Side-chain replacements in a minibinder against a SCIN family protein

The target is a protein of the SCIN complement inhibitor family from Lentilactobacillus sp. SPB1-3, or possibly one domain of it. Its site is a patch of strands and loops where aromatic side chains lie beside aspartates.

Target sequence: MKISKYVLTGVAAMLLGITAIANTPTNTQASSAVPARMQHRWKANKWGINYHLNCYKYHANFYDGRWHKLYYTRINTNTFTANPKGNAYNGITIKYKGHHNMTVLYDVAHLHFYR

Starting binder, 76 residues: SAERVDLAQQAVHIMMMARRYNDPPEKRRKLYANLREKVKDHPDLAPALDVAIEKLEGGTDEEIAAAYSELLRVGQ

All structures and changes in binding here come from a computational model of the interface, and none is measured.

The binder's first helix lies across the site. Its Asp6, Gln9, Gln10 and His13 gather around target Trp47, while its Met16, Met17, Arg20 and Tyr21 cover the region around target Asp64 and Asp107. The fourth helix meets the target's hydrophobic N-terminal stretch. Each variant is made from the current lead, the best binder so far, and compared with it.

Changing valine 5 to isoleucine is predicted to be neutral for binding. This first-helix valine only grazes target Met1, and isoleucine finds no lasting partner, so the starting design stays.

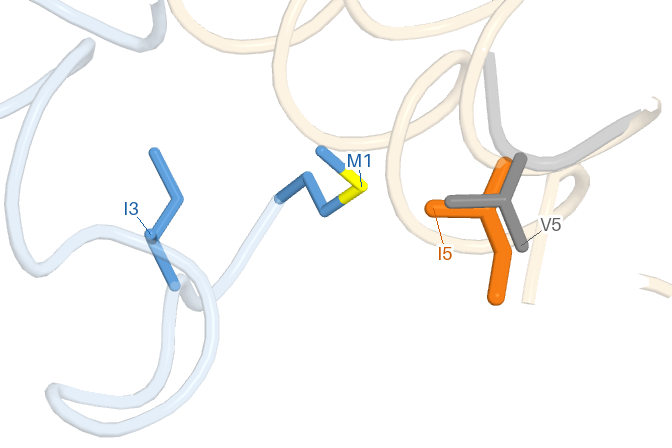
Valine 5 to isoleucine near target Met1 and Ile3, with the old side chain gray, the new one orange and target residues blue. Throughout, dashed lines are the polar contacts of just the one model drawn; the description keeps to bonds found in a majority of the models.

In the isoleucine 64 to leucine variant, modelled binding is about as strong as in the current lead. Binder Ile64, on the fourth helix, rests against target Leu15. Leucine gives up that contact, which suggests it contributes little. The replacement is not kept.

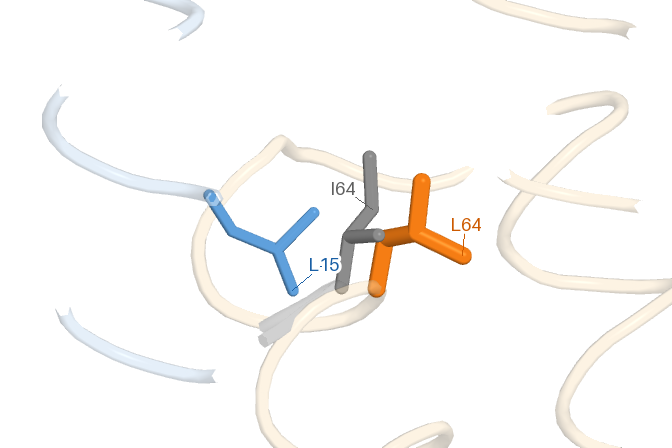
Isoleucine 64 to leucine beside target Leu15.

The glutamine 10 to valine form is predicted to grip the target far less tightly. Glutamine lies against target Trp47, but the variant cannot be placed reliably, so its contacts are unknown. A short, branched valine may cover the ring poorly, and it is also less comfortable in a helix.

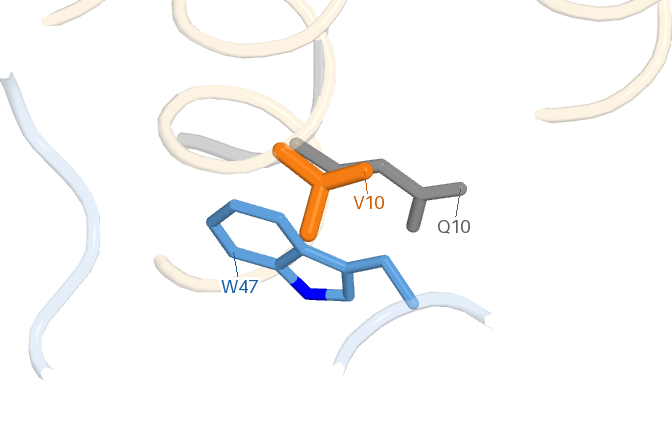
Glutamine 10 to valine beside target Trp47, with the variant laid onto the earlier pose.

Judged against the current lead, changing both methionine 16 and methionine 17 to arginine improves computed binding. The methionines lay against target Asp107 and Asp64, respectively, without answering their charge. Binder Arg16 now forms a salt bridge with target Asp107, and binder Arg17 keeps the packing against target Ile49 while hydrogen bonding to the Asp64 backbone.

As the pose shifts, binder His13 gains a hydrogen bond to target Asp107, binder Arg20 loses its salt bridge there, and some hydrophobic packing goes. Positive charge seems to suit this acidic region, though the credit cannot be divided between the replacements. Both are carried forward.

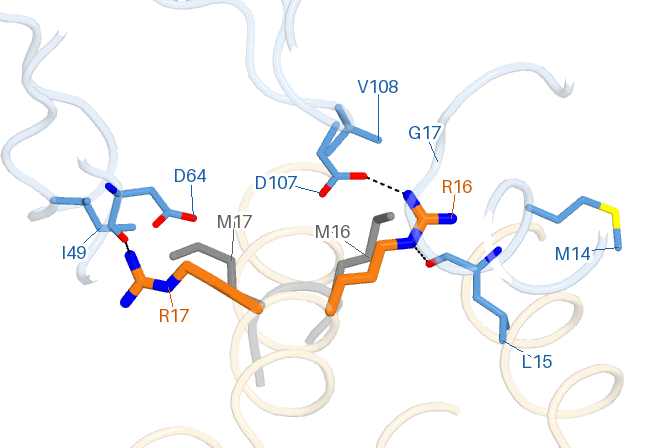
Methionines 16 and 17 to arginine, with target residues including Ile49, Asp64 and Asp107.

The valine 5 to arginine change is neutral for predicted binding. The pose moves, but neither side chain holds on to the target, as expected of a position outside the working interface. Valine stays.

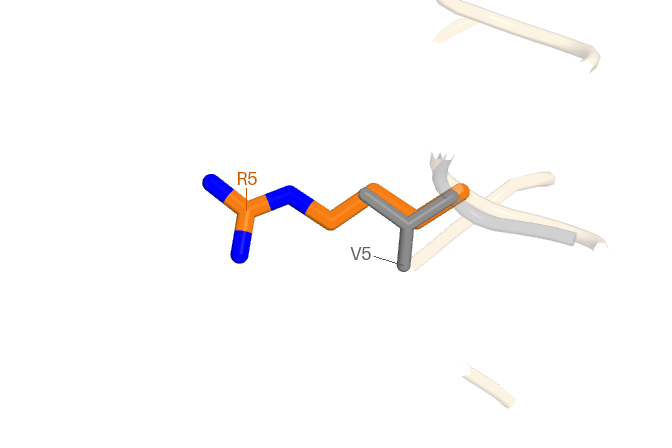
Valine 5 to arginine, with no target residue close enough to draw.

In the variant combining glutamine 9 to glutamate, isoleucine 14 to lysine and serine 69 to glutamine, predicted binding is far stronger. Binder Ile14 had no stable contact, whereas lysine lies against target Trp47 and Ile49 and hydrogen bonds to the Trp47 backbone. Its long hydrocarbon stem and terminal amine suit that double role.

Binder residue 9 rests on target Trp47 before and after, and residue 69, on the fourth helix, remains without a steady partner. The lysine is therefore a plausible contributor, but the pose shifts and no replacement is tested alone. All three enter the current lead.

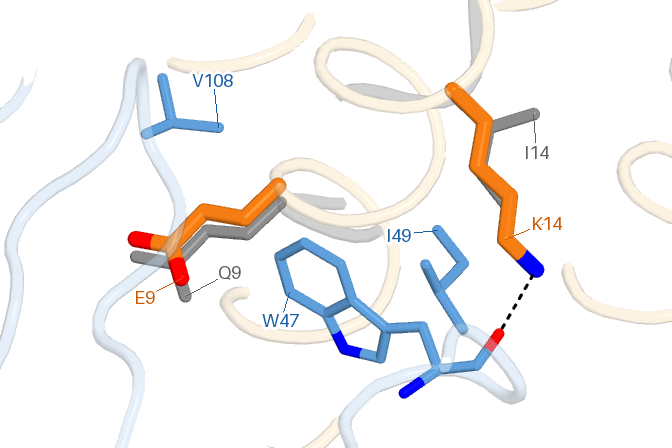
Glutamine 9 to glutamate and isoleucine 14 to lysine, with target Trp47, Ile49 and Val108.

With histidine 13 to arginine and lysine 14 to leucine, the binder is expected to grip far less tightly. Its His13 sits among target Trp47, Tyr106 and Ala109 and hydrogen bonds to Tyr51 and Asp107. The variant has no dependable pose. Arginine may be too long for that niche, and leucine cannot make the lysine's hydrogen bond, so either could be responsible.

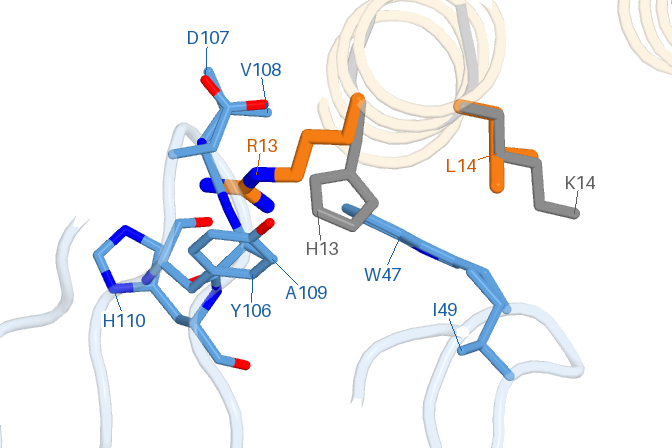
Histidine 13 to arginine and lysine 14 to leucine, laid onto the earlier pose, with target residues including Trp47, Ile49, Tyr106 and Asp107.

Against the current lead, arginine 17 to valine greatly diminishes computed binding. The packing against target Ile49 and the hydrogen bond to the Asp64 backbone both disappear, and in the shifted pose binder His13 loses its hydrogen bond to target Asp107. Methionine and arginine both reach the target from here, so valine is probably too short.

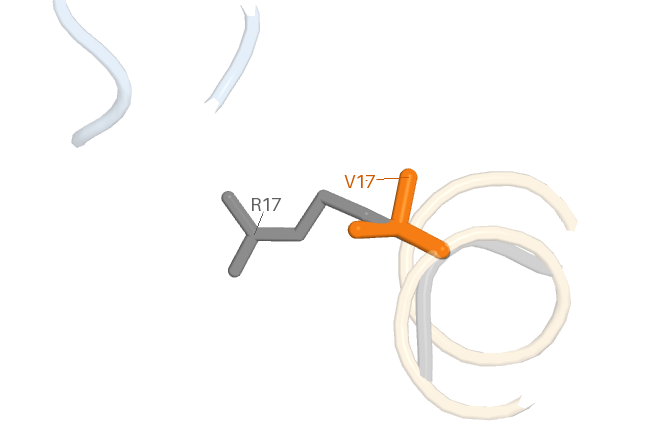
Arginine 17 to valine, with the old binder laid onto the new pose and no target residue close enough to draw.

Changing glutamate 9 to phenylalanine, valine 12 to glutamate and arginine 20 to glutamine hurts predicted binding badly. Phenylalanine does pack against target Trp47 and Val108, but the new glutamate brings negative charge close to target Asp107. Binder Arg20 had a salt bridge to target Asp64 and hydrogen bonds to His68 and Tyr106, whereas glutamine merely brushes target Asn90. Repulsion and lost polar contacts may both contribute.

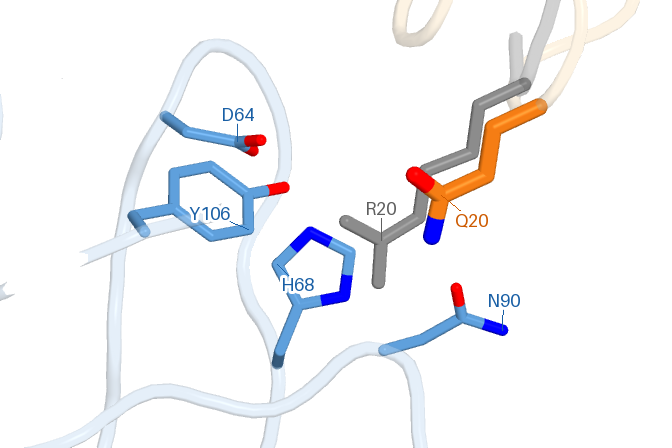
Arginine 20 to glutamine, with target Asp64, His68, Asn90 and Tyr106.

In the variant with aspartate 6 to leucine and glutamate 9 to glutamine, modelled binding is far weaker, and no trustworthy pose emerges. Both original residues lie against target Trp47, and the aspartate also hydrogen bonds to it. Earlier leads accommodated glutamine at position 9, so suspicion falls on the leucine, although it is not tested separately.

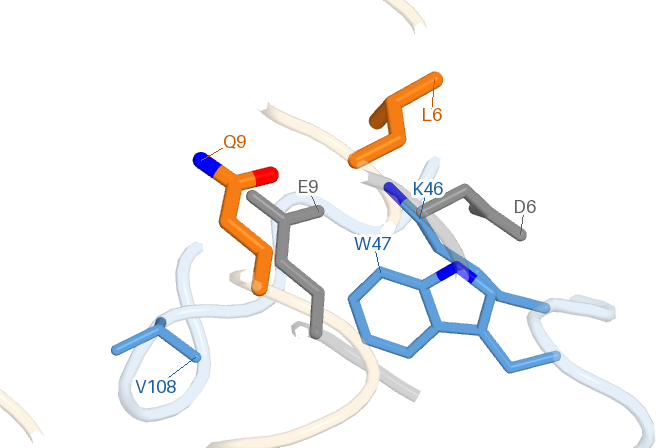
Aspartate 6 to leucine and glutamate 9 to glutamine, with target Lys46 and Trp47.

The glutamine 10 to glutamate form is predicted to grip about as tightly as the current lead. Glutamate has nearly the same shape and still lies against target Trp47. Taken with the valine result, this suggests that shape matters more than charge here. Glutamine is retained.

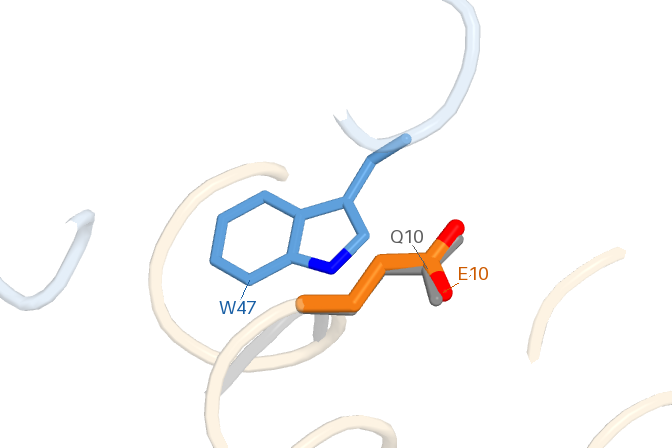
Glutamine 10 to glutamate beside target Trp47.

Compared with the current lead, aspartate 6 to lysine with glutamate 9 to tryptophan gives greatly diminished computed binding. The variant's placement is too uncertain to read contacts from. Losing the aspartate's hydrogen bond to target Trp47, or crowding that ring with another tryptophan, could account for it.

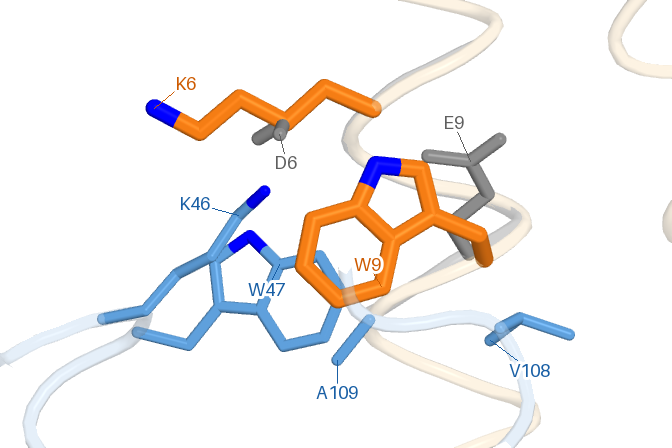
Aspartate 6 to lysine and glutamate 9 to tryptophan, laid onto the earlier pose, with target Lys46, Trp47, Val108 and Ala109.

The valine 12 to lysine change helps predicted binding. Valine hardly reached target Val108, while lysine packs against both Val108 and Asp107 and forms a salt bridge with the aspartate. The pose adjusts, and binder Arg16 gains hydrogen bonds to target Asn90 and the Tyr89 backbone. This single replacement earns the credit, probably through reach and complementary charge, which also fits the poor showing of the variant with glutamate here. It joins the current lead.

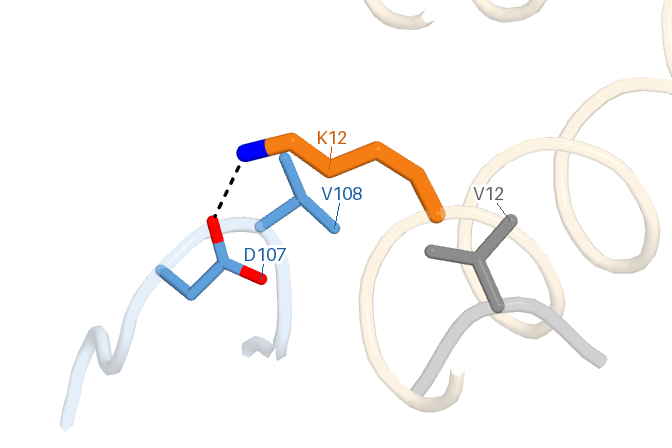
Valine 12 to lysine, with target Asp107 and Val108.

In the variant with lysine 12 to isoleucine, lysine 14 to asparagine and arginine 16 to lysine, predicted binding is far weaker. Isoleucine loses touch with the target. Asparagine keeps the hydrogen bond to the target Trp47 backbone but gives up the packing, and the new lysine only skims target Asp107. The salt bridges to that aspartate are gone, suggesting that positive charge must also be well placed, though the three effects cannot be separated.

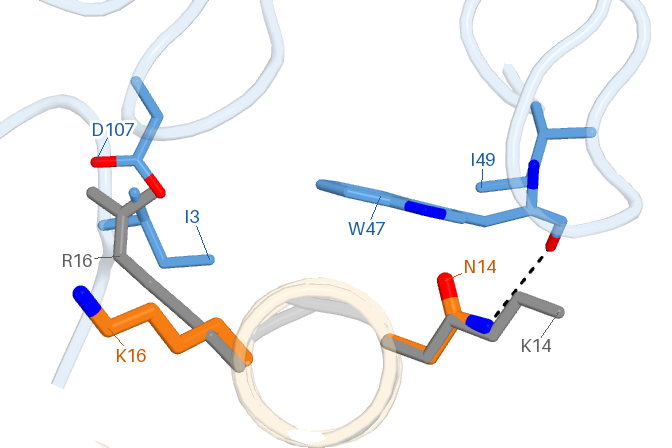
Lysine 14 to asparagine and arginine 16 to lysine, with the old binder laid onto the new pose, near target Ile3, Trp47, Ile49 and Asp107.

The aspartate 6 to glutamate form is modelled to grip less tightly. Glutamate keeps the hydrogen bond to target Trp47 and adds a salt bridge to Lys46, yet no longer packs against the tryptophan. Binder Arg17 also loses its packing against target Asp64. The snug fit of the shorter aspartate appears to be worth more than the new charge pair.

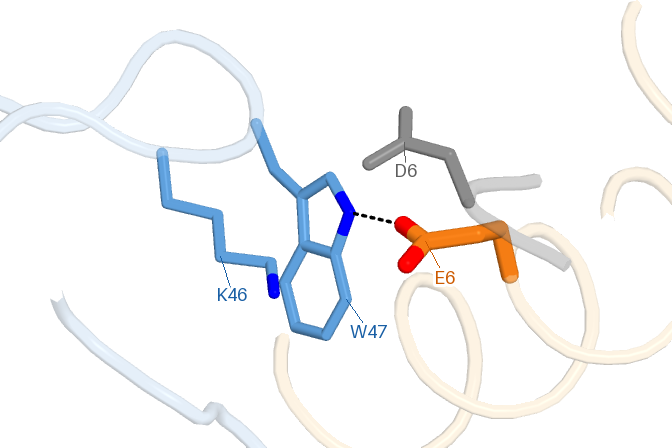
Aspartate 6 to glutamate, with target Lys46 and Trp47.

Judged against the current lead, lysine 14 to arginine, arginine 20 to alanine and tyrosine 21 to tryptophan together greatly diminish predicted binding. The new arginine makes only glancing contact with target Trp47 and Ile49. Alanine touches target Val11 in the shifted pose but cannot hydrogen bond to His68 and Tyr106. Tryptophan lies along target Asp64, Gly65 and Arg66 without the tyrosine's hydrogen bonds. Any of these losses could matter.

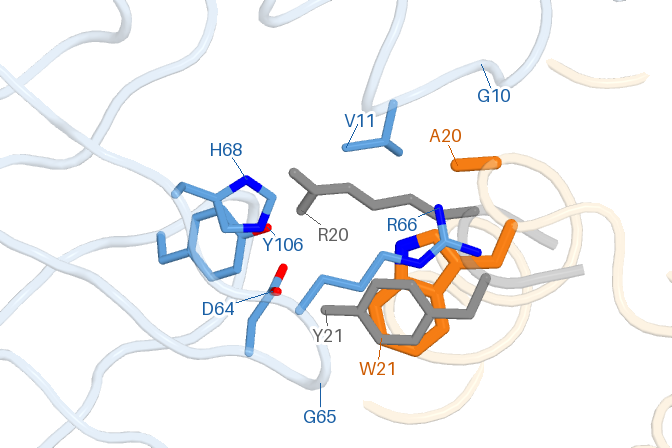
Arginine 20 to alanine and tyrosine 21 to tryptophan, with target residues including Val11, Asp64, Arg66, His68 and Tyr106.

The best design overall is thus the lead that acquired Lys12. It also carries Glu9, Lys14, Arg16, Arg17 and Gln69, and is predicted to bind far better than the start, with a confidently modelled interface.

Final sequence: SAERVDLAEQAKHKMRRARRYNDPPEKRRKLYANLREKVKDHPDLAPALDVAIEKLEGGTDEEIAAAYQELLRVGQ

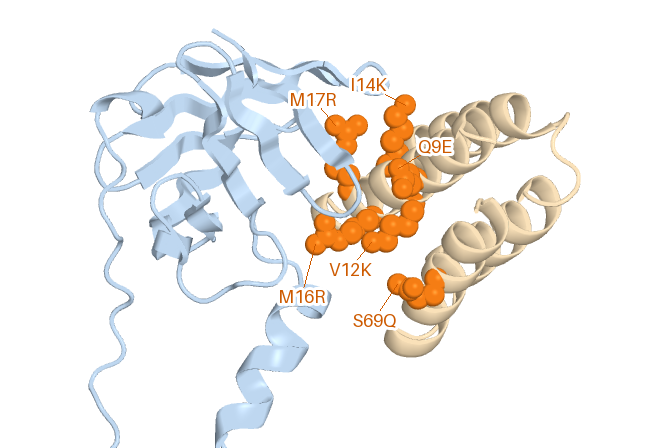
The final complex, with the target pale blue, the binder pale orange and side chains that differ from the start as orange spheres.

The predictions favor an interface carried by the binder's first helix. Around target Trp47, they prefer a short aspartate at binder position 6, glutamine or glutamate at 9 and 10, histidine at 13, and a lysine at 14 that both packs and hydrogen bonds. Toward target Asp107 and Asp64, they favor long, positive side chains: lysine at 12 and arginine at 16 and 17. Binder Arg20 and Tyr21 supply hydrogen bonds around target His68. The evidence is most direct at positions 6, 10, 12 and 17, which were changed singly, while the replacements at 5 and 64 make little difference.

The same predictions argue against negative charge near target Asp107, short branched residues where reach is needed, and trading a well-placed hydrogen bond for bulk or hydrophobicity. Even a new salt bridge may not pay if close packing against target Trp47 is lost.